Editing an antibody Fv against a transposase

This site on the target, a transposase or possibly one domain of it, poses a mixed chemical problem. Its largely helical surface sets aromatic and aliphatic side chains beside a glutamate and a run of arginines and lysines. A binder has to cover the greasy parts without stranding charges away from water or a partner.

Target sequence: MCDITLQIRLKPGQAEAYLRWITCQYEQLMSACWYDDKYRYTPQGLRGPKILQDHPHIAGLNRTARELVKQLKAAEVPA

Starting antibody Fv: VH: EVQLVESGGDLVKPGGSLKLSCAASRFNSGTDSMSWVRQTPDKRLEWVATILGPGGSTYYPDSVKGRFTISRDNAKNTLYLQMSSLRSEDTAMYYCARFIFGESSYWGQGTSVTVSS VL: DVVMTQTPLSLPVSLGDQASISCRSSQSLVDEDGESDLHWYLQKPGQSPKVLMYKVSDRDSGVSDRFSGSGSGTDFTLKISRVEAEDLGVYFCSQYSFASLTFGAGTKLELK

The predicted pose of the binder on its target:
């Protein structure tokens, strides 16, 4: 099954606000998992990917946040 | 563009304390995660601390956990590293860096810390 | 924890040579999407490190297409098709896991 591609157009202010919100959600969910008994014995260098593998919605937030950062950086005009 | 300037590096005795600062321009307090990375005299790079943008959760490798504290003051656009119980192996050039999802386009120039008797 | 091993530690070259730098991780770096958060940094003499490559093969803005990255799992390679004087310095690979980072020991690219 192929990846799902979604193209949407956001105003810069919408993209910035949404990035802040999903980053907060992503970080809260990852932080809640980080010292849970299931993950705390996993070496820190491997722990992030293991959590993401177990939680598709967090992985989706991660991918979406990374893409928003990339698109917002590309849209900025250098001073 | 983001510019990062570290300060506060010094010569200290083992067991001593030191607080490093990193002044940033265009520091986005709501979304930017920031880190300290050190370069030891043998030129190896070692991650030291991260503070997350939203929520401000902090993370450390075992080598410094309990001895170092990363913090920031968003009103002053400044990142800090409070170091205590310093050891000779903490001798390094300390860089602050902007890491978002493990990627960074911005590192400071570094501030030198020497821990020696 | 994850250990990043770079080879060679020193790579003497002549200008115009092709150069190849290896980074090997102690554990597979494949994430849930089949990608790897492995990055490359260049530290030129007297400067701080600067990012060169993201996620194995993505060049940072302004990085020459003479640089290419490849690999997956545990074995990653950075290649320079024609070495120029501005490429000299120490190359580091790094691995990211949420809030933590691990670096290789570096490969010094230097003139013969």
């Amino acid at each position: 099954m192929c990846d799902i591609t979604l193209q949407i157009r956001l105003k810069p202010g919408q993209a910035e606000a949404y990035l802040r919100w999903i980053t907060c959600q992503y970080e809260q969910l990852m932080s809640a998992c980080w010292y849970d008994d299931k993950y705390r014995y996993t070496p820190q260098g491997l722990r992030g990917p293991k959590i993401l593998q177990d939680h598709p919605h967090i992985a989706g937030l991660n991918r979406t946040a990374r893409e928003l950062v990339k698109q917002l950086k590309a849209a900025e005009v250098p001073a | 563009e983001v510019q990062l300037v570290e300060s506060g590096g010094d010569l200290v005795k083992p067991g001593g304390s030191l607080k490093l600062s990193c002044a940033a321009s265009r520091f986005n307090s709501g979304t930017d995660s920031m880190s300290w990375v050190r370069q030891t005299p043998d030129k190896r790079l070692e991650w030291v601390a991260t503070i997350l943008g939203p929520g401000g959760s902090t993370y450390y490798p075992d080598s410094v956990k309990g001895r170092f504290t990363i913090s920031r003051d968003n009103a002053k656009n400044t990142l800090y590293l409070q170091m205590s119980s310093l050891r000779s192996e903490d001798t390094a050039m300390y860089y602050c860096a902007r890491f978002i999802f493990g990627e960074s386009s911005y590192w400071g120039q570094g501030t030198s810390v020497t821990v020696s008797s | 924890d994850v250990v990043m091993t770079q080879t060679p530690l020193s790579l003497p070259v002549s200008l115009g040579d092709q150069a190849s730098i290896s980074c090997r991780s102690s554990q597979s770096l494949v994430d849930e999407d089949g990608e790897s958060d492995l990055h490359w940094y260049l530290q030129k003499p007297g400067q701080s490190p600067k990012v060169l490559m993201y996620k194995v093969s993505d060049r940072d803005s302004g990085v020459s297409d003479r640089f290419s990255g490849s690999g997956s799992g545990t074995d990653f390679t950075l290649k320079i098709s024609r070495v120029e004087a501005e490429d000299l310095g120490v190359y580091f690979c790094s691995q990211y896991s949420f809030a933590s980072l691990t670096f290789g020991a570096g490969t010094k690219l230097e003139l013969k």

Every structure and effect on binding described here comes from computation, not experiment. Numbering runs sequentially along each chain. Binder residues carry the prefix VH or VL, and unprefixed residues belong to the target. Each variant is built on and compared with the incumbent, the best design so far, which is initially the starting Fv.

The first variant is VL Y96W/F98L. VL Y96 only grazes R66, while VL F98 lies against Y26, M30 and W34. This variant is predicted to bind much less strongly. It yields no trustworthy model of the complex, so its contacts are unknown. Leucine may fill that aromatic and methionine patch poorly, though the bulkier tryptophan could also be responsible.

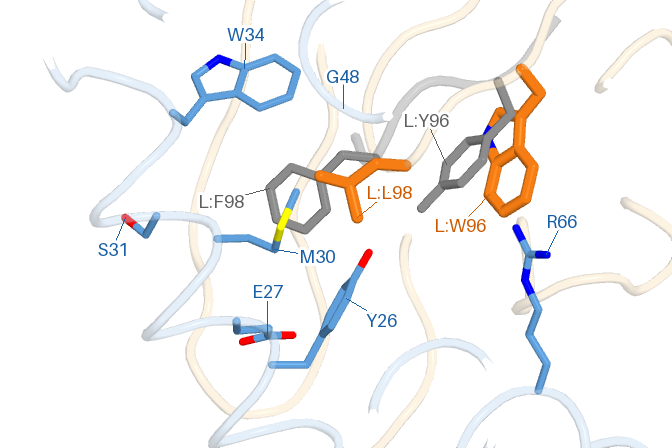
VL Y96W/F98L near Y26, M30, W34 and R66, with old side chains gray, new ones orange and target residues blue. These views use one predicted model apiece and draw its polar contacts as dashes; the description keeps to bonds found in a majority of the models.

Next comes VH F101L with VL D60A. VH F101 rests on Y26, A65 and R66, and VL D60 has no lasting contact. The pair appears to impair predicted binding. The leucine keeps the same neighbors and adds a backbone hydrogen bond to R66, while the alanine stays out of contact. A smaller, nonaromatic side chain may cover this surface less well.

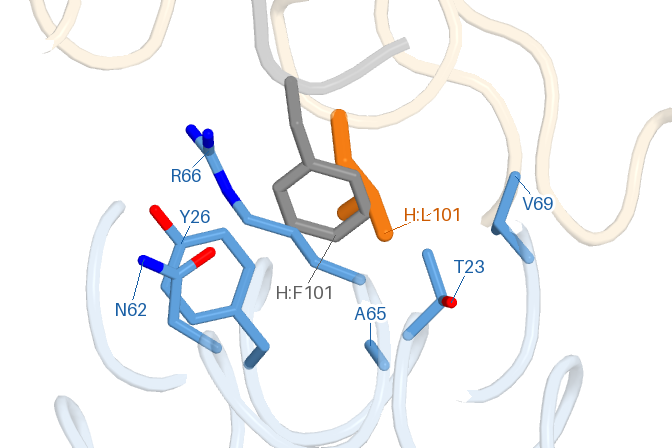
VH F101L among Y26, A65 and R66.

VH L52Q with VL D33L changes a leucine lying against E27 and an aspartate that forms a salt bridge with R63. Modelled binding parallels the incumbent's. Both new side chains touch the same partners, but the salt bridge is gone. It may be worth little, as exposed ion pairs often are.

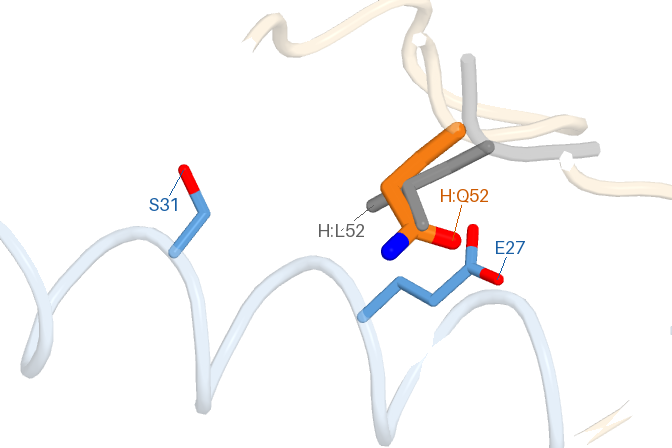
VH L52Q beside E27 and S31.

In VH G53N/Y59H, the glycine only brushes E27, while the tyrosine hydrogen bonds to S31 and leans on W34. These edits weaken predicted affinity. VH N53 makes a backbone hydrogen bond to E27, and VH H59 touches and hydrogen bonds to W34 but misses S31. The smaller ring may cost more than the new bonds return, although either edit could be at fault.

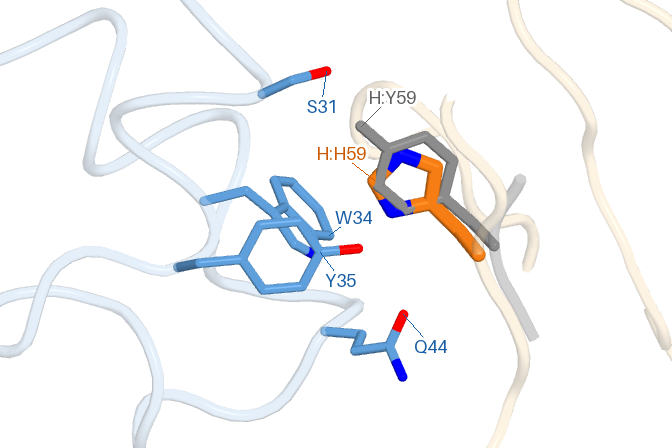
VH Y59H near S31, W34 and Y35.

VL S28N/D33T replaces a serine at the edge of L46 and, again, the aspartate paired with R63. With these edits, recognition is expected to continue essentially unaltered. The asparagine makes no steady contact, and the threonine still touches R63. This supports the inference that the charge on VL D33 is dispensable.

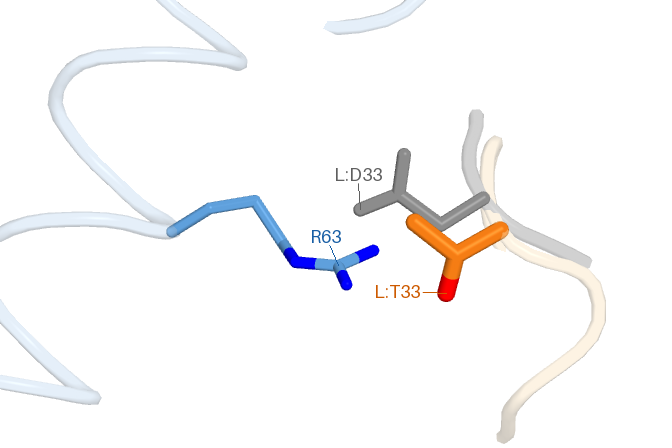
VL D33T beside R63.

VH T31V with VL F98I alters a threonine touching R20 and the phenylalanine against Y26, M30 and W34. The variant is expected to bind far less strongly, and no reliable pose emerges. Both variants with an aliphatic residue at VL 98 have now fared this way, which suggests that the ring matters, though neither isolates it.

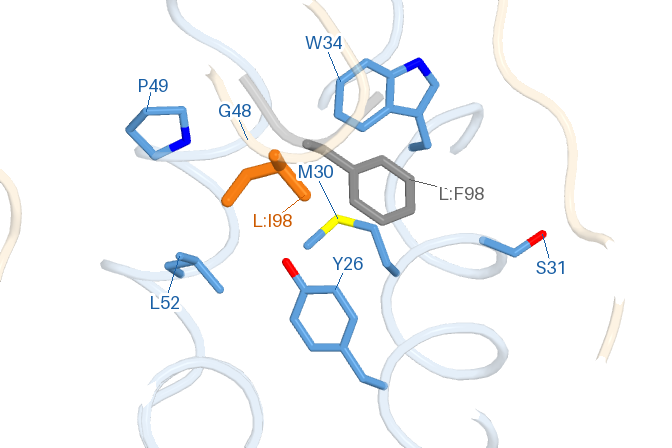
VL F98I near Y26, M30 and W34.

VH G53S with VL F98Y revisits the glycine near E27 and the same phenylalanine. The combination appears to impair computed binding. The tyrosine keeps Y26, M30 and W34. VH S53 and VH G55 make backbone hydrogen bonds to E27, while VH S33 loses its bond there and VL D1 leaves P43. Keeping a ring seems less damaging than removing it, but the hydroxyl or the serine may disturb the fit.

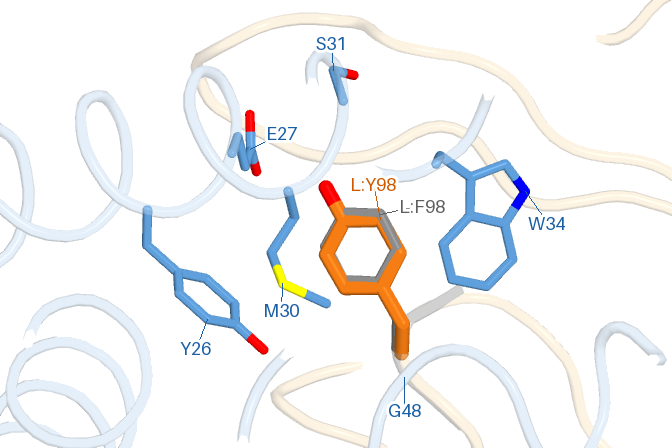
VL F98Y among Y26, M30 and W34.

VH L52M/G53A changes the leucine resting on E27 and the glycine that skims it. Predicted binding outperforms the incumbent's, so this variant takes its place and both edits carry forward. The methionine stays on E27, and the alanine lightly touches T23 and E27. Elsewhere VH T31 gains L19, VH W47 gains Q44 and VH P54 gains E27, while VH S33 loses its hydrogen bond to E27. A flexible methionine and an added methyl group may together seat CDR-H2, the second VH binding loop, more snugly.

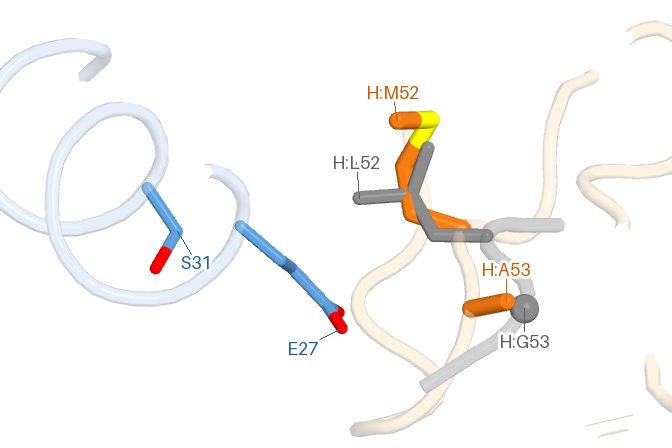
VH L52M/G53A near E27 and S31.

VH M52R/I100K puts positive charges in place of the methionine on E27 and an isoleucine on V69. These edits sharply weaken predicted affinity. The arginine does form a salt bridge with E27, but the incumbent's backbone hydrogen bonds from VH G55 and VH G56 to E27 disappear, as does the VH T31 contact with L19. The lysine finds no stable partner. The ion pair may displace better interactions, and lysine is a poor match for a valine flanked by basic residues.

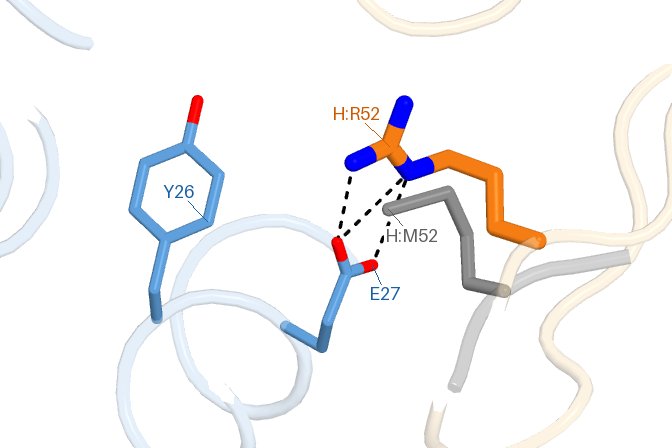
VH M52R near Y26 and E27.

VH I100M/F101A edits the isoleucine on V69 and a phenylalanine that now spans T23, Y26, N62, A65 and R66, with a backbone hydrogen bond to R66. Recognition is expected to deteriorate severely. The complex cannot be modelled with confidence. Removing so broad a ring contact is the likelier cause, in keeping with the milder loss in the leucine variant.

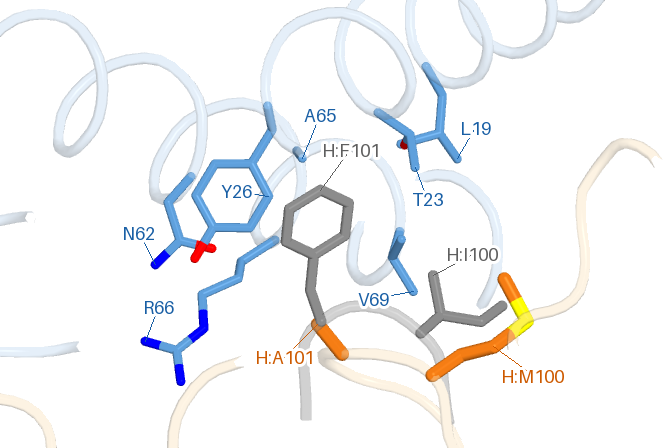
VH I100M/F101A near T23, Y26, A65, R66 and V69.

VH I100W with VL D37E enlarges both the residue on V69 and an aspartate paired with R66. The variant is predicted to bind less strongly. The tryptophan touches L19 as well as V69, and the glutamate keeps the salt bridge. The contacts do not explain the loss, though either longer side chain could be strained.

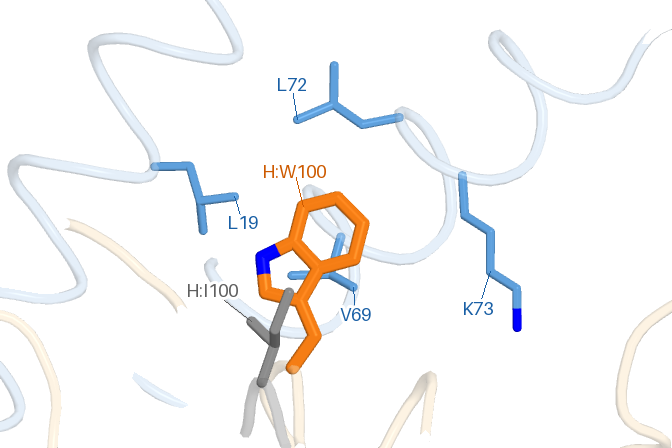
VH I100W near L19, V69 and K73.

VH Y59S with VL S28N replaces a tyrosine now lying against W34 and Y35 and a serine with no persistent contact. The pair appears to impair predicted binding greatly, and the model settles on no dependable pose. VL S28N was tolerated earlier, so suspicion falls on losing the tyrosine ring, which histidine may have partly replaced.

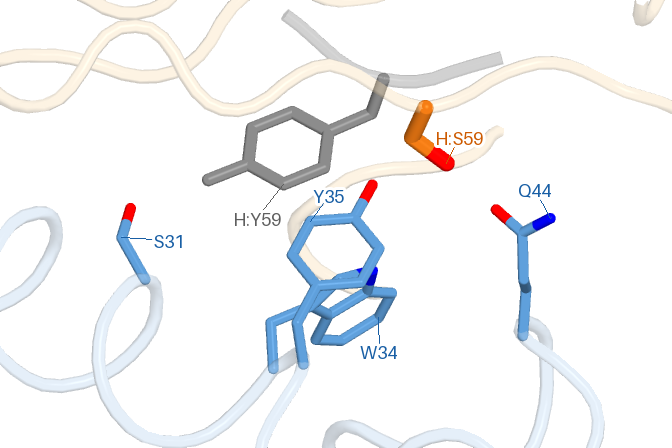
VH Y59S near S31, W34 and Y35.

VH T31M/I100A changes the residues touching L19 and V69, respectively. Modelled binding underperforms the incumbent's. The methionine only brushes R20, and the alanine holds no contact. VH S57 gains a hydrogen bond to S31, but VH W47 leaves Q44 and VH P54 leaves E27. Giving up both hydrophobic contacts plausibly loosens the interface.

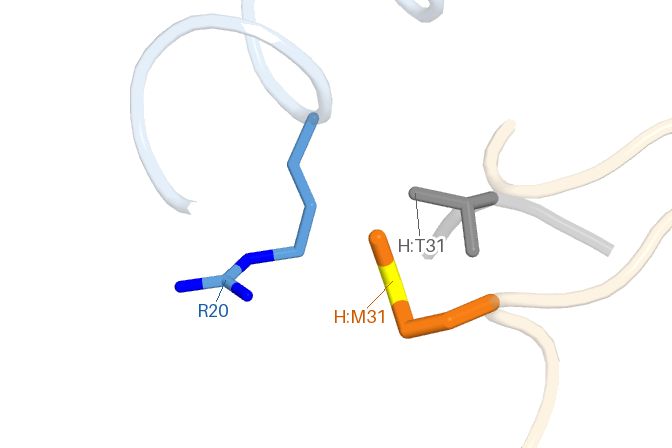
VH T31M near R20, with the old binder laid onto the new pose.

VH T31G with VL Y96W alters the threonine on L19 and the tyrosine that skirts R66. These edits weaken computed affinity. The glycine grazes T23, and the tryptophan remains marginal to R66. VH S29 gains R20, but VH P54 loses T23 and E27. Glycine has no side chain to offer L19, which may explain the loss. A pose survives with VL Y96W here, pointing further toward VL F98L as the first variant's main problem.

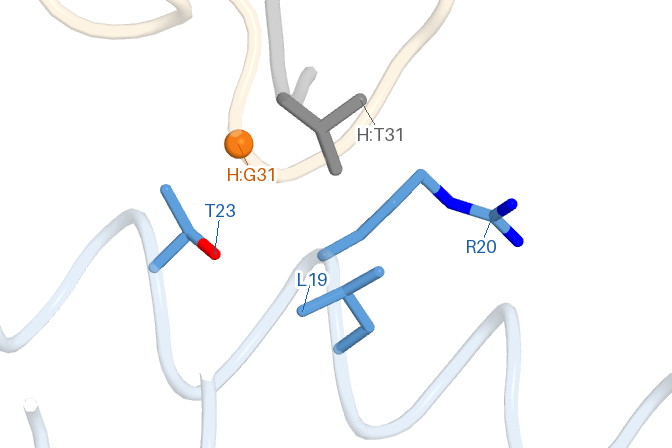
VH T31G near L19, R20 and T23.

VH T31V/G102E changes the same threonine on L19 and a glycine with no steady partner. Recognition is expected to improve, and this variant becomes the incumbent, carrying both edits forward. The valine touches L19 and R20, while VH E102 hydrogen bonds to N62 and lies along R66. Neighboring VH E103 gains R66, V69 and a backbone hydrogen bond to K73, although VH F101 gives up its packing against R66. Valine keeps threonine's branched shape with a greasier surface, and glutamate suits the basic helix, so either or both may help. The result also implicates VL F98I in the earlier variant containing VH T31V.

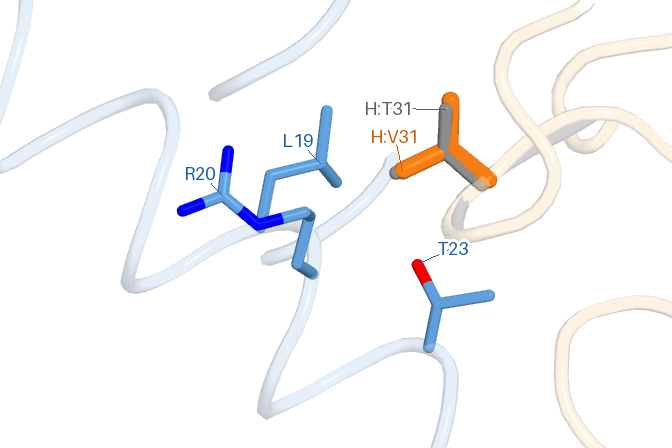
VH T31V beside L19, R20 and T23.

VH S29F/P54R replaces a serine without lasting contacts and a proline nestled against T23, C24 and E27. The variant is expected to bind much less strongly. Neither new side chain engages the target steadily. VH G56 and VH S57 lose their hydrogen bonds to E27, despite new ones from VH S57 and VH Y59 to S31 and a VH F101 contact with N62. Proline may hold the loop in the shape that cradles E27.

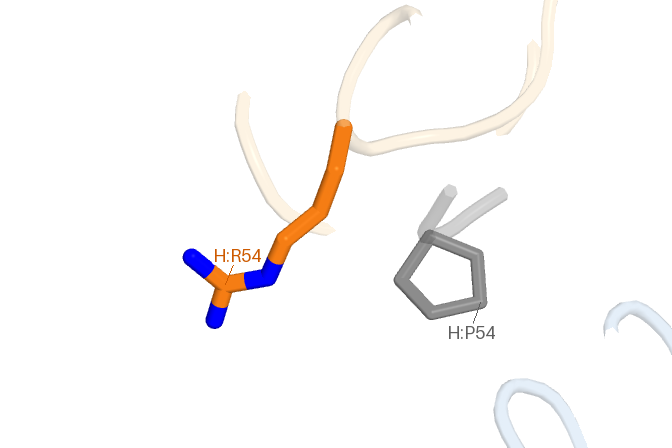
VH P54R with the old binder laid onto the new pose and no target residue close enough to draw.

VH S29F with VL E32V changes that same serine and a glutamate touching A59. The pair appears to impair predicted binding. The phenylalanine again finds no partner, and the valine lies against L52 and Q53 instead. VH P54 loses E27, VH F101 regains R66, and VH E102 trades its N62 bond for a salt bridge with R66. Removing an acid near a basic surface may hurt, but so may an unpartnered phenylalanine.

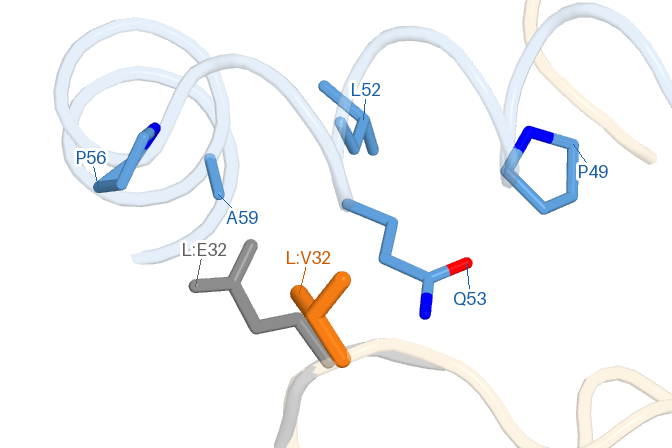
VL E32V near L52, Q53 and A59.

VH P54R with VL A99P edits the proline on T23, C24 and E27 and an alanine that makes no stable contact. Computed binding underperforms the incumbent's. The arginine touches only C24, VL P99 reaches W34, and VH T58 gains a backbone hydrogen bond to Y35. However, VH G55 and VH G56 release E27, and VH W47 leaves Q44. Both variants with VH P54R thus disrupt the bonds around E27, consistent with a structural role for the proline.

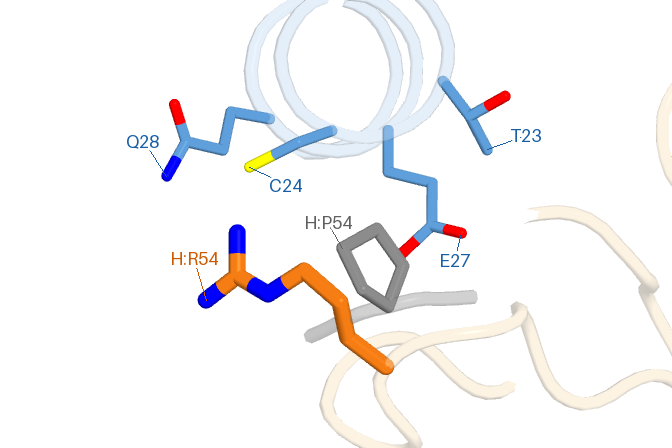
VH P54R near T23, C24 and E27.

The best design overall is VH T31V/L52M/G53A/G102E with VL unchanged. It is predicted to bind far better than the starting Fv, and its modelled interface is moderately confident.

Final design: VH: EVQLVESGGDLVKPGGSLKLSCAASRFNSGVDSMSWVRQTPDKRLEWVATIMAPGGSTYYPDSVKGRFTISRDNAKNTLYLQMSSLRSEDTAMYYCARFIFEESSYWGQGTSVTVSS VL: DVVMTQTPLSLPVSLGDQASISCRSSQSLVDEDGESDLHWYLQKPGQSPKVLMYKVSDRDSGVSDRFSGSGSGTDFTLKISRVEAEDLGVYFCSQYSFASLTFGAGTKLELK

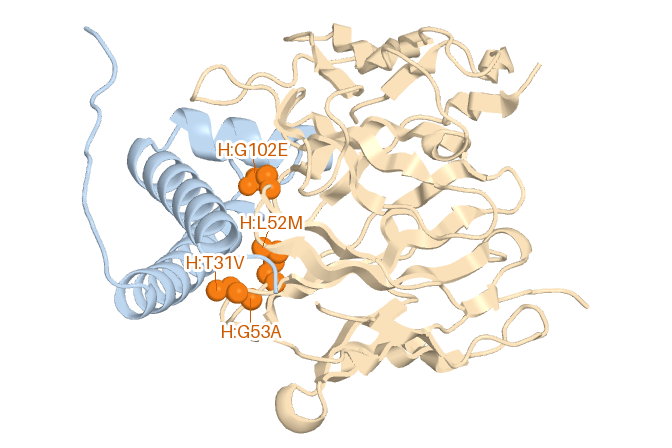
The final complex, with the target pale blue, the binder pale orange and side chains that differ from the start as orange spheres.

Since every variant carries paired edits, what this target wants at any one position remains an inference. The predictions favor aromatic rings at the core: VL F98 against Y26, M30 and W34, VH F101 against T23, Y26 and A65, and VH Y59 against W34. They also favor medium, branched hydrophobic side chains at VH 31 for L19 and R20 and at VH 100 for V69.

Around E27, the preferred loop has VH M52, VH A53 and VH P54, with hydrogen bonds from the backbone of VH 55 to 57. Acidic residues suit the basic helix, where VH E102 and VH E103 meet R66 and VL D37 pairs with it, although VL D33 tolerates neutral replacements. VL D1, VL Q95 and VL S97 hydrogen bond to the backbone around G45, but remain untested.

The predictions argue against shrinking the core rings, lengthening or removing the side chain at VH 31, and making VH 100 tiny, bulky or positive. They also disfavor arginine at VH 52 or VH 54, where even a salt bridge to E27 seems a poor exchange for a well-fitted loop.